A phenylalanine sat in a loop of our target, right beside a cysteine, offering a greasy ring in an otherwise rather polar neighbourhood. The target was a peptidoglycan-associated protein from an unclassified member of the Acidobacteriota, and the binder was a nanobody, numbered here straight along its chain. Every structure and binding outcome you will meet was computed, not measured.

The target: MSPEVGTVSPEGSTKVSPSDSTTYVITATGPGGSADASARVTLSAPPPPPAPEAPKPSLEEIFAREVRDAYFDYDRAEIRADAREALGKTADFLKNYPQVKVTVEGHCDERGSTEYNLALGDRRASAAKQYLVTLGVSADRLGTVSFGKEKPFCNEHAEPCWQQNRRGHFVMAR

The starting nanobody: QVQLQESGGGLVQPGGSLRLSCAASGTSLEYYALGWYRQAPGKERELVASINPGGITSYAESVEGRFTISRDNVKNTLYLQMNSLKPEDTAMYYCRDLYGKSWGQGTQVTVSS

Folding the sequences together gives this model.
Amino acid sequence: MSPEVGTVSPEGSTKVSPSDSTTYVITATGPGGSADASARVTLSAPPPPPAPEAPKPSLEEIFAREVRDAYFDYDRAEIRADAREALGKTADFLKNYPQVKVTVEGHCDERGSTEYNLALGDRRASAAKQYLVTLGVSADRLGTVSFGKEKPFCNEHAEPCWQQNRRGHFVMAR
Amino acid sequence: QVQLQESGGGLVQPGGSLRLSCAASGTSLEYYALGWYRQAPGKERELVASINPGGITSYAESVEGRFTISRDNVKNTLYLQMNSLKPEDTAMYYCRDLYGKSWGQGTQVTVSS
């Protein structure tokens, strides 16, 4: 945009957006002649324009960020201290988004029989659900399912993998 | 796709320390379950440490108490702090998403007197 704004009506305003310090001259022309007014726009180095804002996160993205798995010790379904912290954040999410329902998936590592681990997964899912209920989440928003050892997160035969498989995992329900 | 680059390996005496780094580009590591693997000469790769998005860590018995896995979400970097190194820790070390299918170049750790 040039430093001079063109002819304007006797009343009005015109927005300008200079990139550098610029003096503007406005010339009003009418039956009685011309009159000038000037104003200097001084730019202190403005903060750079913000980068285009990233799109607002979808509900699914917020869910993935805020709702964490609850992890368990070998052969146990007790809610560990770290799981209480994670479930606290999950409860906060569910309170902020009251229309959301979730299913708690109970998962186990590979050790033991399929039948034993189906039952253990059910106890883990139920324990996580029960803890969320104590935090004020309505039970009708919380389903449970057990996958036992049948849907492993990882397949290595070592504790770093087994710990990642011992979890209550959350998915949004319809 | 996440691209991972290992670094920080080297030659160190028994009892020494090293910190391995795994830098990511293309996506945030915050949402991945990640692991450090190692492969000694003549052996299969083994998973020695893991960390998940919630920060839950776990270790193979052979390294527990000596190795620490951590993640810096600001730097988008995974670390393995290795203390009290033993000759048995000599291996090529790799970082990877636990669901991943491909391996990077790795970084060599050699522990010898």

That phenylalanine was the target's F153. Nearby lay a helix carrying E159, P160, C161, Q163 and Q164, and the site extended to Y71 and D82. We compared each mutant with the parent sequence, meaning the best design up to that point.

## Leucine 98 in CDR3

We checked L98I in silico, and it looked like a major downgrade. The binder's leucine had rested against the target's F153 and C154, whereas the mutant could not be docked with confidence. Isoleucine is just as greasy but branches closer to the backbone, so shape probably mattered here.

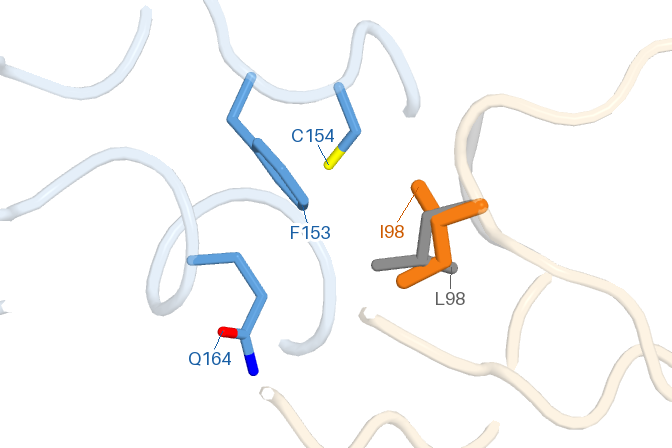
L98I overlaid on the parent pose near the target's F153, C154 and Q164, with the old side chain gray, the new one orange and target residues blue. These views use one predicted model apiece and draw its polar contacts as dashes; some don't hold up in repeat predictions, and the text doesn't count them.

## Tyrosine 31 in CDR1

When Y31W was introduced into the parent sequence, predicted binding held about steady. The tyrosine had only grazed the target's R65. The larger tryptophan settled against it, and the binder's Y37 picked up the target's E156. Those extra contacts brought no clear benefit, so we kept tyrosine.

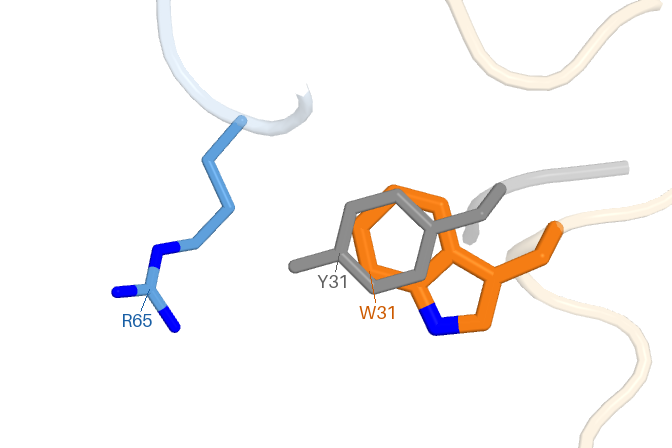
Y31W beside the target's R65.

## Serine 58 in CDR2

S58T was a heavy loss for predicted binding. The serine had hydrogen-bonded to the backbone of the target's E159 while touching P160 and Q163. Threonine keeps the hydroxyl and adds just a methyl, yet no reliable complex emerged, which suggested little spare room against this helix.

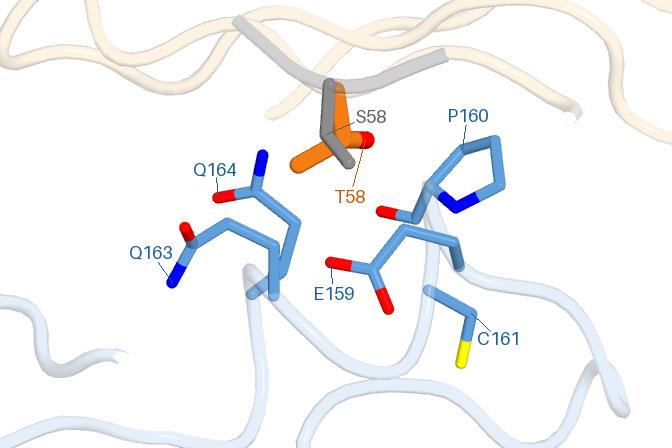
S58T overlaid on the parent pose near the target's E159, P160 and Q163.

## Serine 50 in CDR2

Grafting S50N onto the parent sequence greatly loosened its modelled grip. This serine had nestled against the target's P160, hydrogen-bonding to that residue's backbone and to Q164. The mutant had no trustworthy placement. Asparagine can form hydrogen bonds too, but it was probably too large for the space.

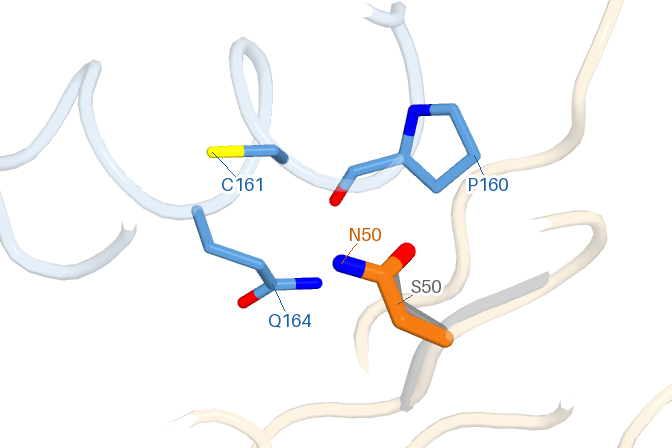
S50N overlaid on the parent pose near the target's P160, C161 and Q164.

## Asparagine 52 in CDR2

Checked in silico, N52D looked like a severe downgrade. The asparagine had lain against the target's Y71 and Q164 and hydrogen-bonded to both; with aspartate, the binding mode became uncertain. Aspartate has nearly the same shape, but it cannot donate a hydrogen bond and it brings a negative charge. Either could have been the trouble.

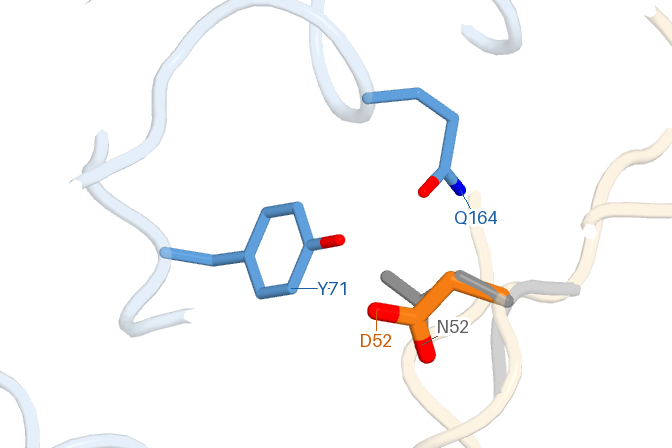
N52D overlaid on the parent pose near the target's Y71 and Q164.

## Back to position 58

When S58A went into the parent sequence, predicted binding improved. Alanine gave up the hydrogen bond to the target's E159 backbone and simply sat against E159, P160 and Q163, with the nanobody settling into a different position. Think back to threonine: a close fit apparently counted for more than a hydroxyl. We carried S58A forward.

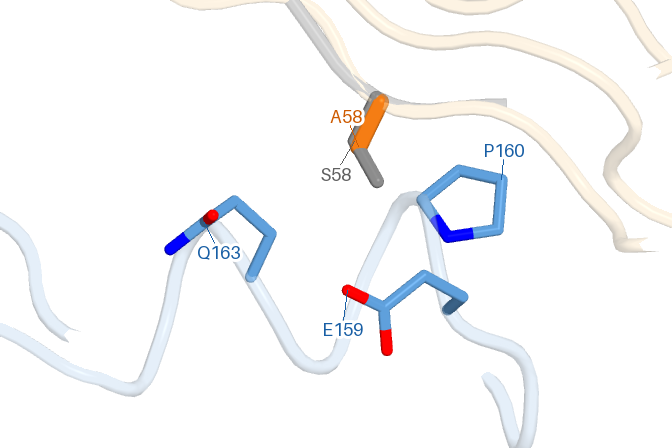
S58A against the target's E159, P160 and Q163.

## Methionine at position 52

N52M was a large loss for computed binding. In the new parent sequence, asparagine still hydrogen-bonded to the target's Y71 and Q164. Methionine is longer and has no amide to offer those polar partners, which may be why no dependable arrangement was found.

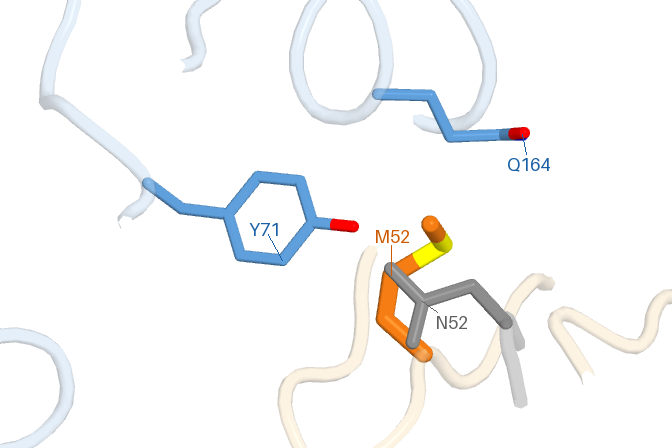
N52M near the target's Y71 and Q164.

## Isoleucine 56 in CDR2

Grafting I56E onto the parent sequence sharply weakened its predicted hold. The isoleucine had leaned on the target's Y71, D82 and Q163, with its backbone hydrogen-bonded to Q164. The mutant gave no credible complex. Glutamate would trade a hydrophobic surface for a negative charge near D82, plausibly a poor exchange on both grounds.

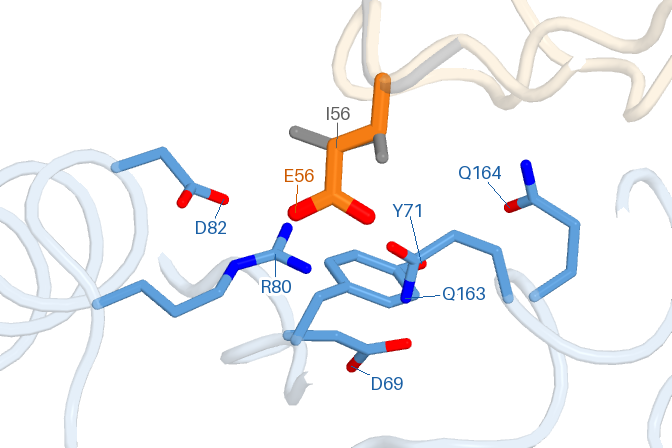
I56E overlaid on the parent pose near the target's Y71, D82, Q163 and Q164.

## Tyrosine 59 in CDR2

We checked Y59F in silico, and it looked like a wash. With or without its hydroxyl, the ring only brushed the target's E159 and P160, although the binder did move. The hydroxyl seemed to contribute little, and tyrosine stayed.

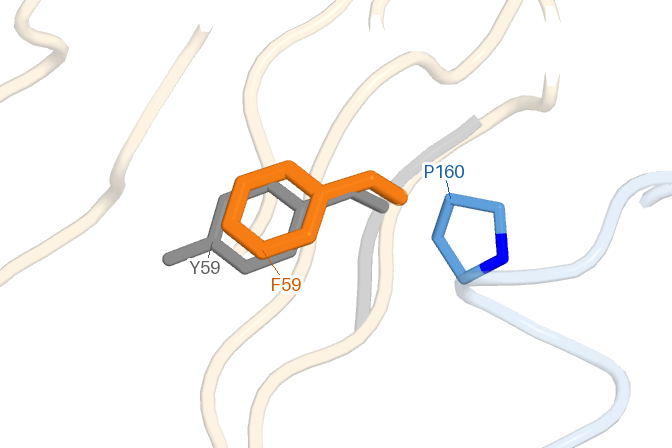
Y59F beside the target's P160.

## Alanine 33 in CDR1

With A33V introduced, modelled binding improved. Alanine had touched the target's F153; valine kept that contact and reached Q164 as well. The nanobody repositioned, and its framework A60 regained contact with the target's P160. Valine's extra methyl groups probably filled a small gap beside the aromatic ring. A33V joined S58A in the parent sequence.

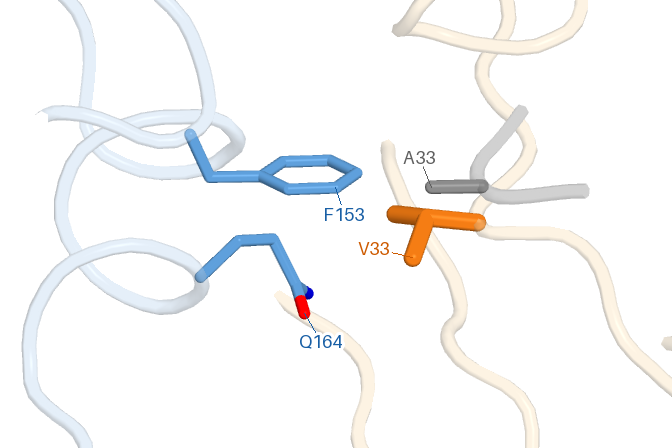
A33V next to the target's F153 and Q164.

## Back to position 50

S50M was a steep loss for predicted binding. It removed the hydroxyl that had bonded to the target's P160 backbone and Q164, and the complex could no longer be modelled with assurance. Polar asparagine and greasy methionine had now fared alike, pointing to size as their shared problem.

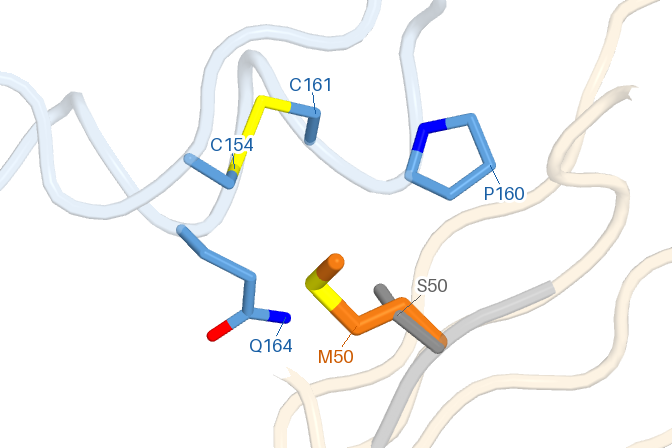
S50M overlaid on the parent pose near the target's P160, C161 and Q164.

## Methionine at position 33

Grafting V33M onto the parent sequence loosened its computed grip considerably. Methionine touched the target's F153 and Q164, just as valine had, and the binder's Y99 even gained contact with F153 as the nanobody moved. The contacts alone did not explain the drop. Perhaps a gap that suited valine could not comfortably hold a long chain.

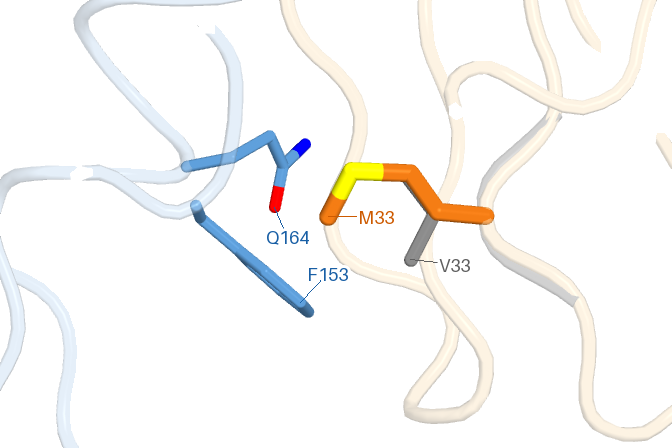
V33M near the target's F153 and Q164, with the old binder overlaid on the new pose.

## Back to position 56

Checked in silico, I56N looked like a downgrade. Asparagine formed a hydrogen bond to the target's D82 and stayed against Q163, but lost isoleucine's contact with Y71. Taken with the glutamate result, this suggested that hydrophobic contact with the tyrosine ring was worth more than a new polar bond.

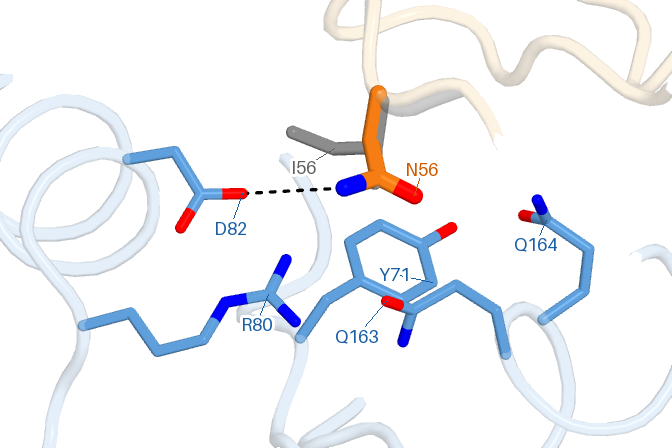
I56N near the target's Y71, D82 and Q163, with the old binder overlaid on the new pose.

## Serine at position 58

When A58S was introduced into the parent sequence, which now carried V33, predicted binding declined. The hydrogen bond to the target's E159 backbone returned, but the binder moved and alanine's snug contact with E159 and P160 was lost, leaving Q163. So alanine had come out ahead of serine in both backgrounds.

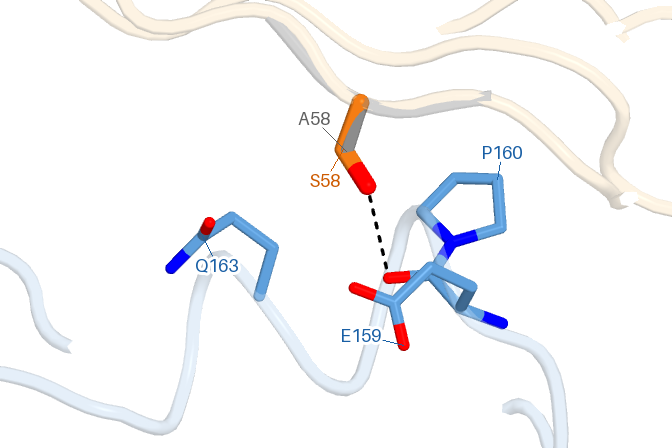
A58S near the target's E159, P160 and Q163, with the old binder overlaid on the new pose.

## Leucine at position 58

A58L was a major loss for modelled binding. Where alanine had fitted against the target's E159, P160 and Q163, leucine yielded no convincing complex. Being nonpolar was evidently not enough; like threonine, leucine was probably too bulky.

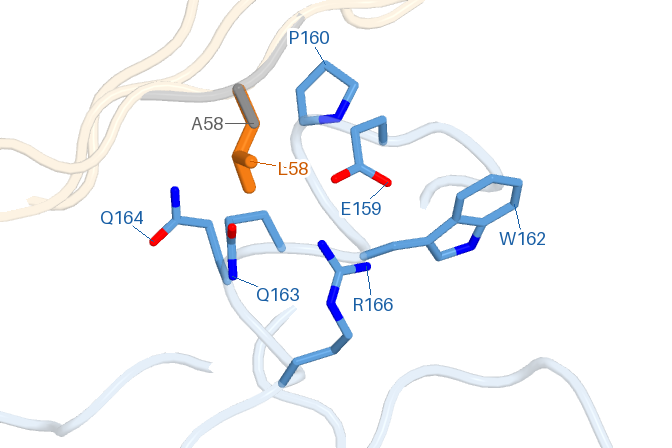
A58L overlaid on the parent pose near the target's E159, P160 and Q163.

## Tyrosine 99 in CDR3

Grafting Y99R onto the parent sequence tightened its predicted grip. The tyrosine had engaged the target's F153 in the starting design, but by now it only skimmed it. Arginine lay against F153 and restored a hydrogen bond to its backbone. A long, flexible side chain tipped with hydrogen-bond donors may have suited the adjusted pose better. We kept Y99R.

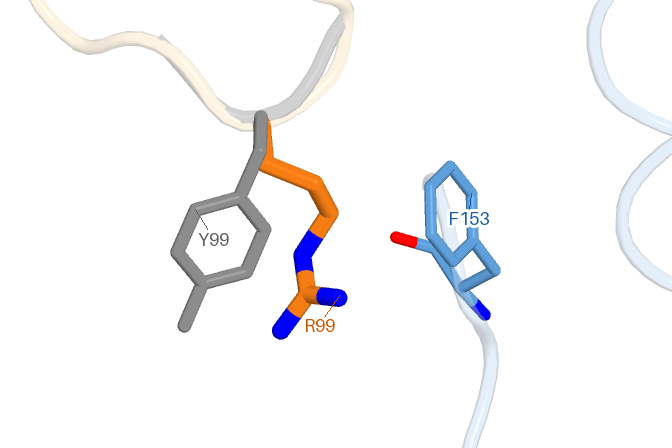
Y99R beside the target's F153.

## Isoleucine at position 52

We checked N52I in silico, and it looked like a drastic downgrade. Isoleucine could not reproduce asparagine's hydrogen bonds to the target's Y71 and Q164, and the mutant's placement was unreliable. Aspartate, methionine and isoleucine all lack the neutral amide, the likeliest common explanation.

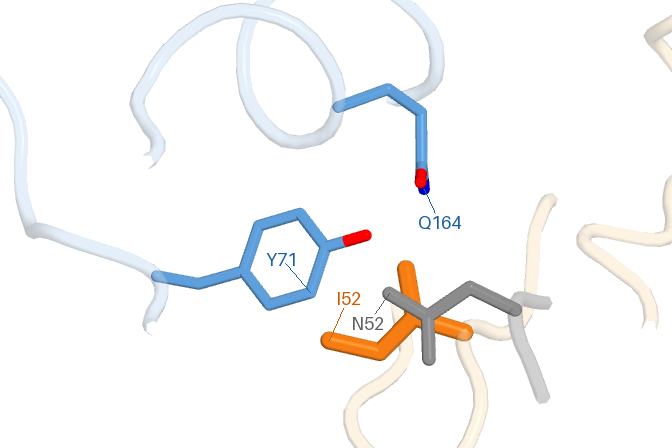
N52I near the target's Y71 and Q164.

## What this target wanted

The best design was A33V/S58A/Y99R. It was predicted to bind far better than the starting nanobody, with a confidently modelled interface.

Its sequence: QVQLQESGGGLVQPGGSLRLSCAASGTSLEYYVLGWYRQAPGKERELVASINPGGITAYAESVEGRFTISRDNVKNTLYLQMNSLKPEDTAMYYCRDLRGKSWGQGTQVTVSS

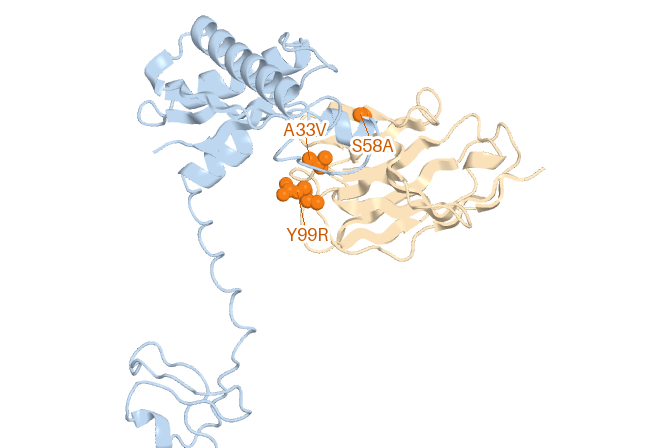
The final complex, with the target pale blue, the binder pale orange and the side chains changed from the start as orange spheres.

So what should you take home? Around the target's F153, the predictions favored a fitted hydrophobic surface: compact valine at binder position 33 and leucine at 98, with arginine at 99 bonding to the target's backbone. Against the helix bearing P160 and Q164, they favored very small side chains, serine at 50 for its hydrogen bonds and alanine at 58 for its close fit. Toward the target's Y71, they favored asparagine's amide at 52, which also engaged Q164, and hydrophobic isoleucine at 56.

The binder's framework residues Y37, L47 and A60 contacted the stretch from the target's E156 to C161, but were never varied. Positions 31 and 59 each tolerated another aromatic ring without clear gain.

The predictions argued against extra bulk at 50 or 58, a long chain at 33, isoleucine at 98, losing the amide at 52, and polar or acidic residues at 56. On this target, they rewarded side chains that fitted their space more consistently than they rewarded an added hydrogen bond.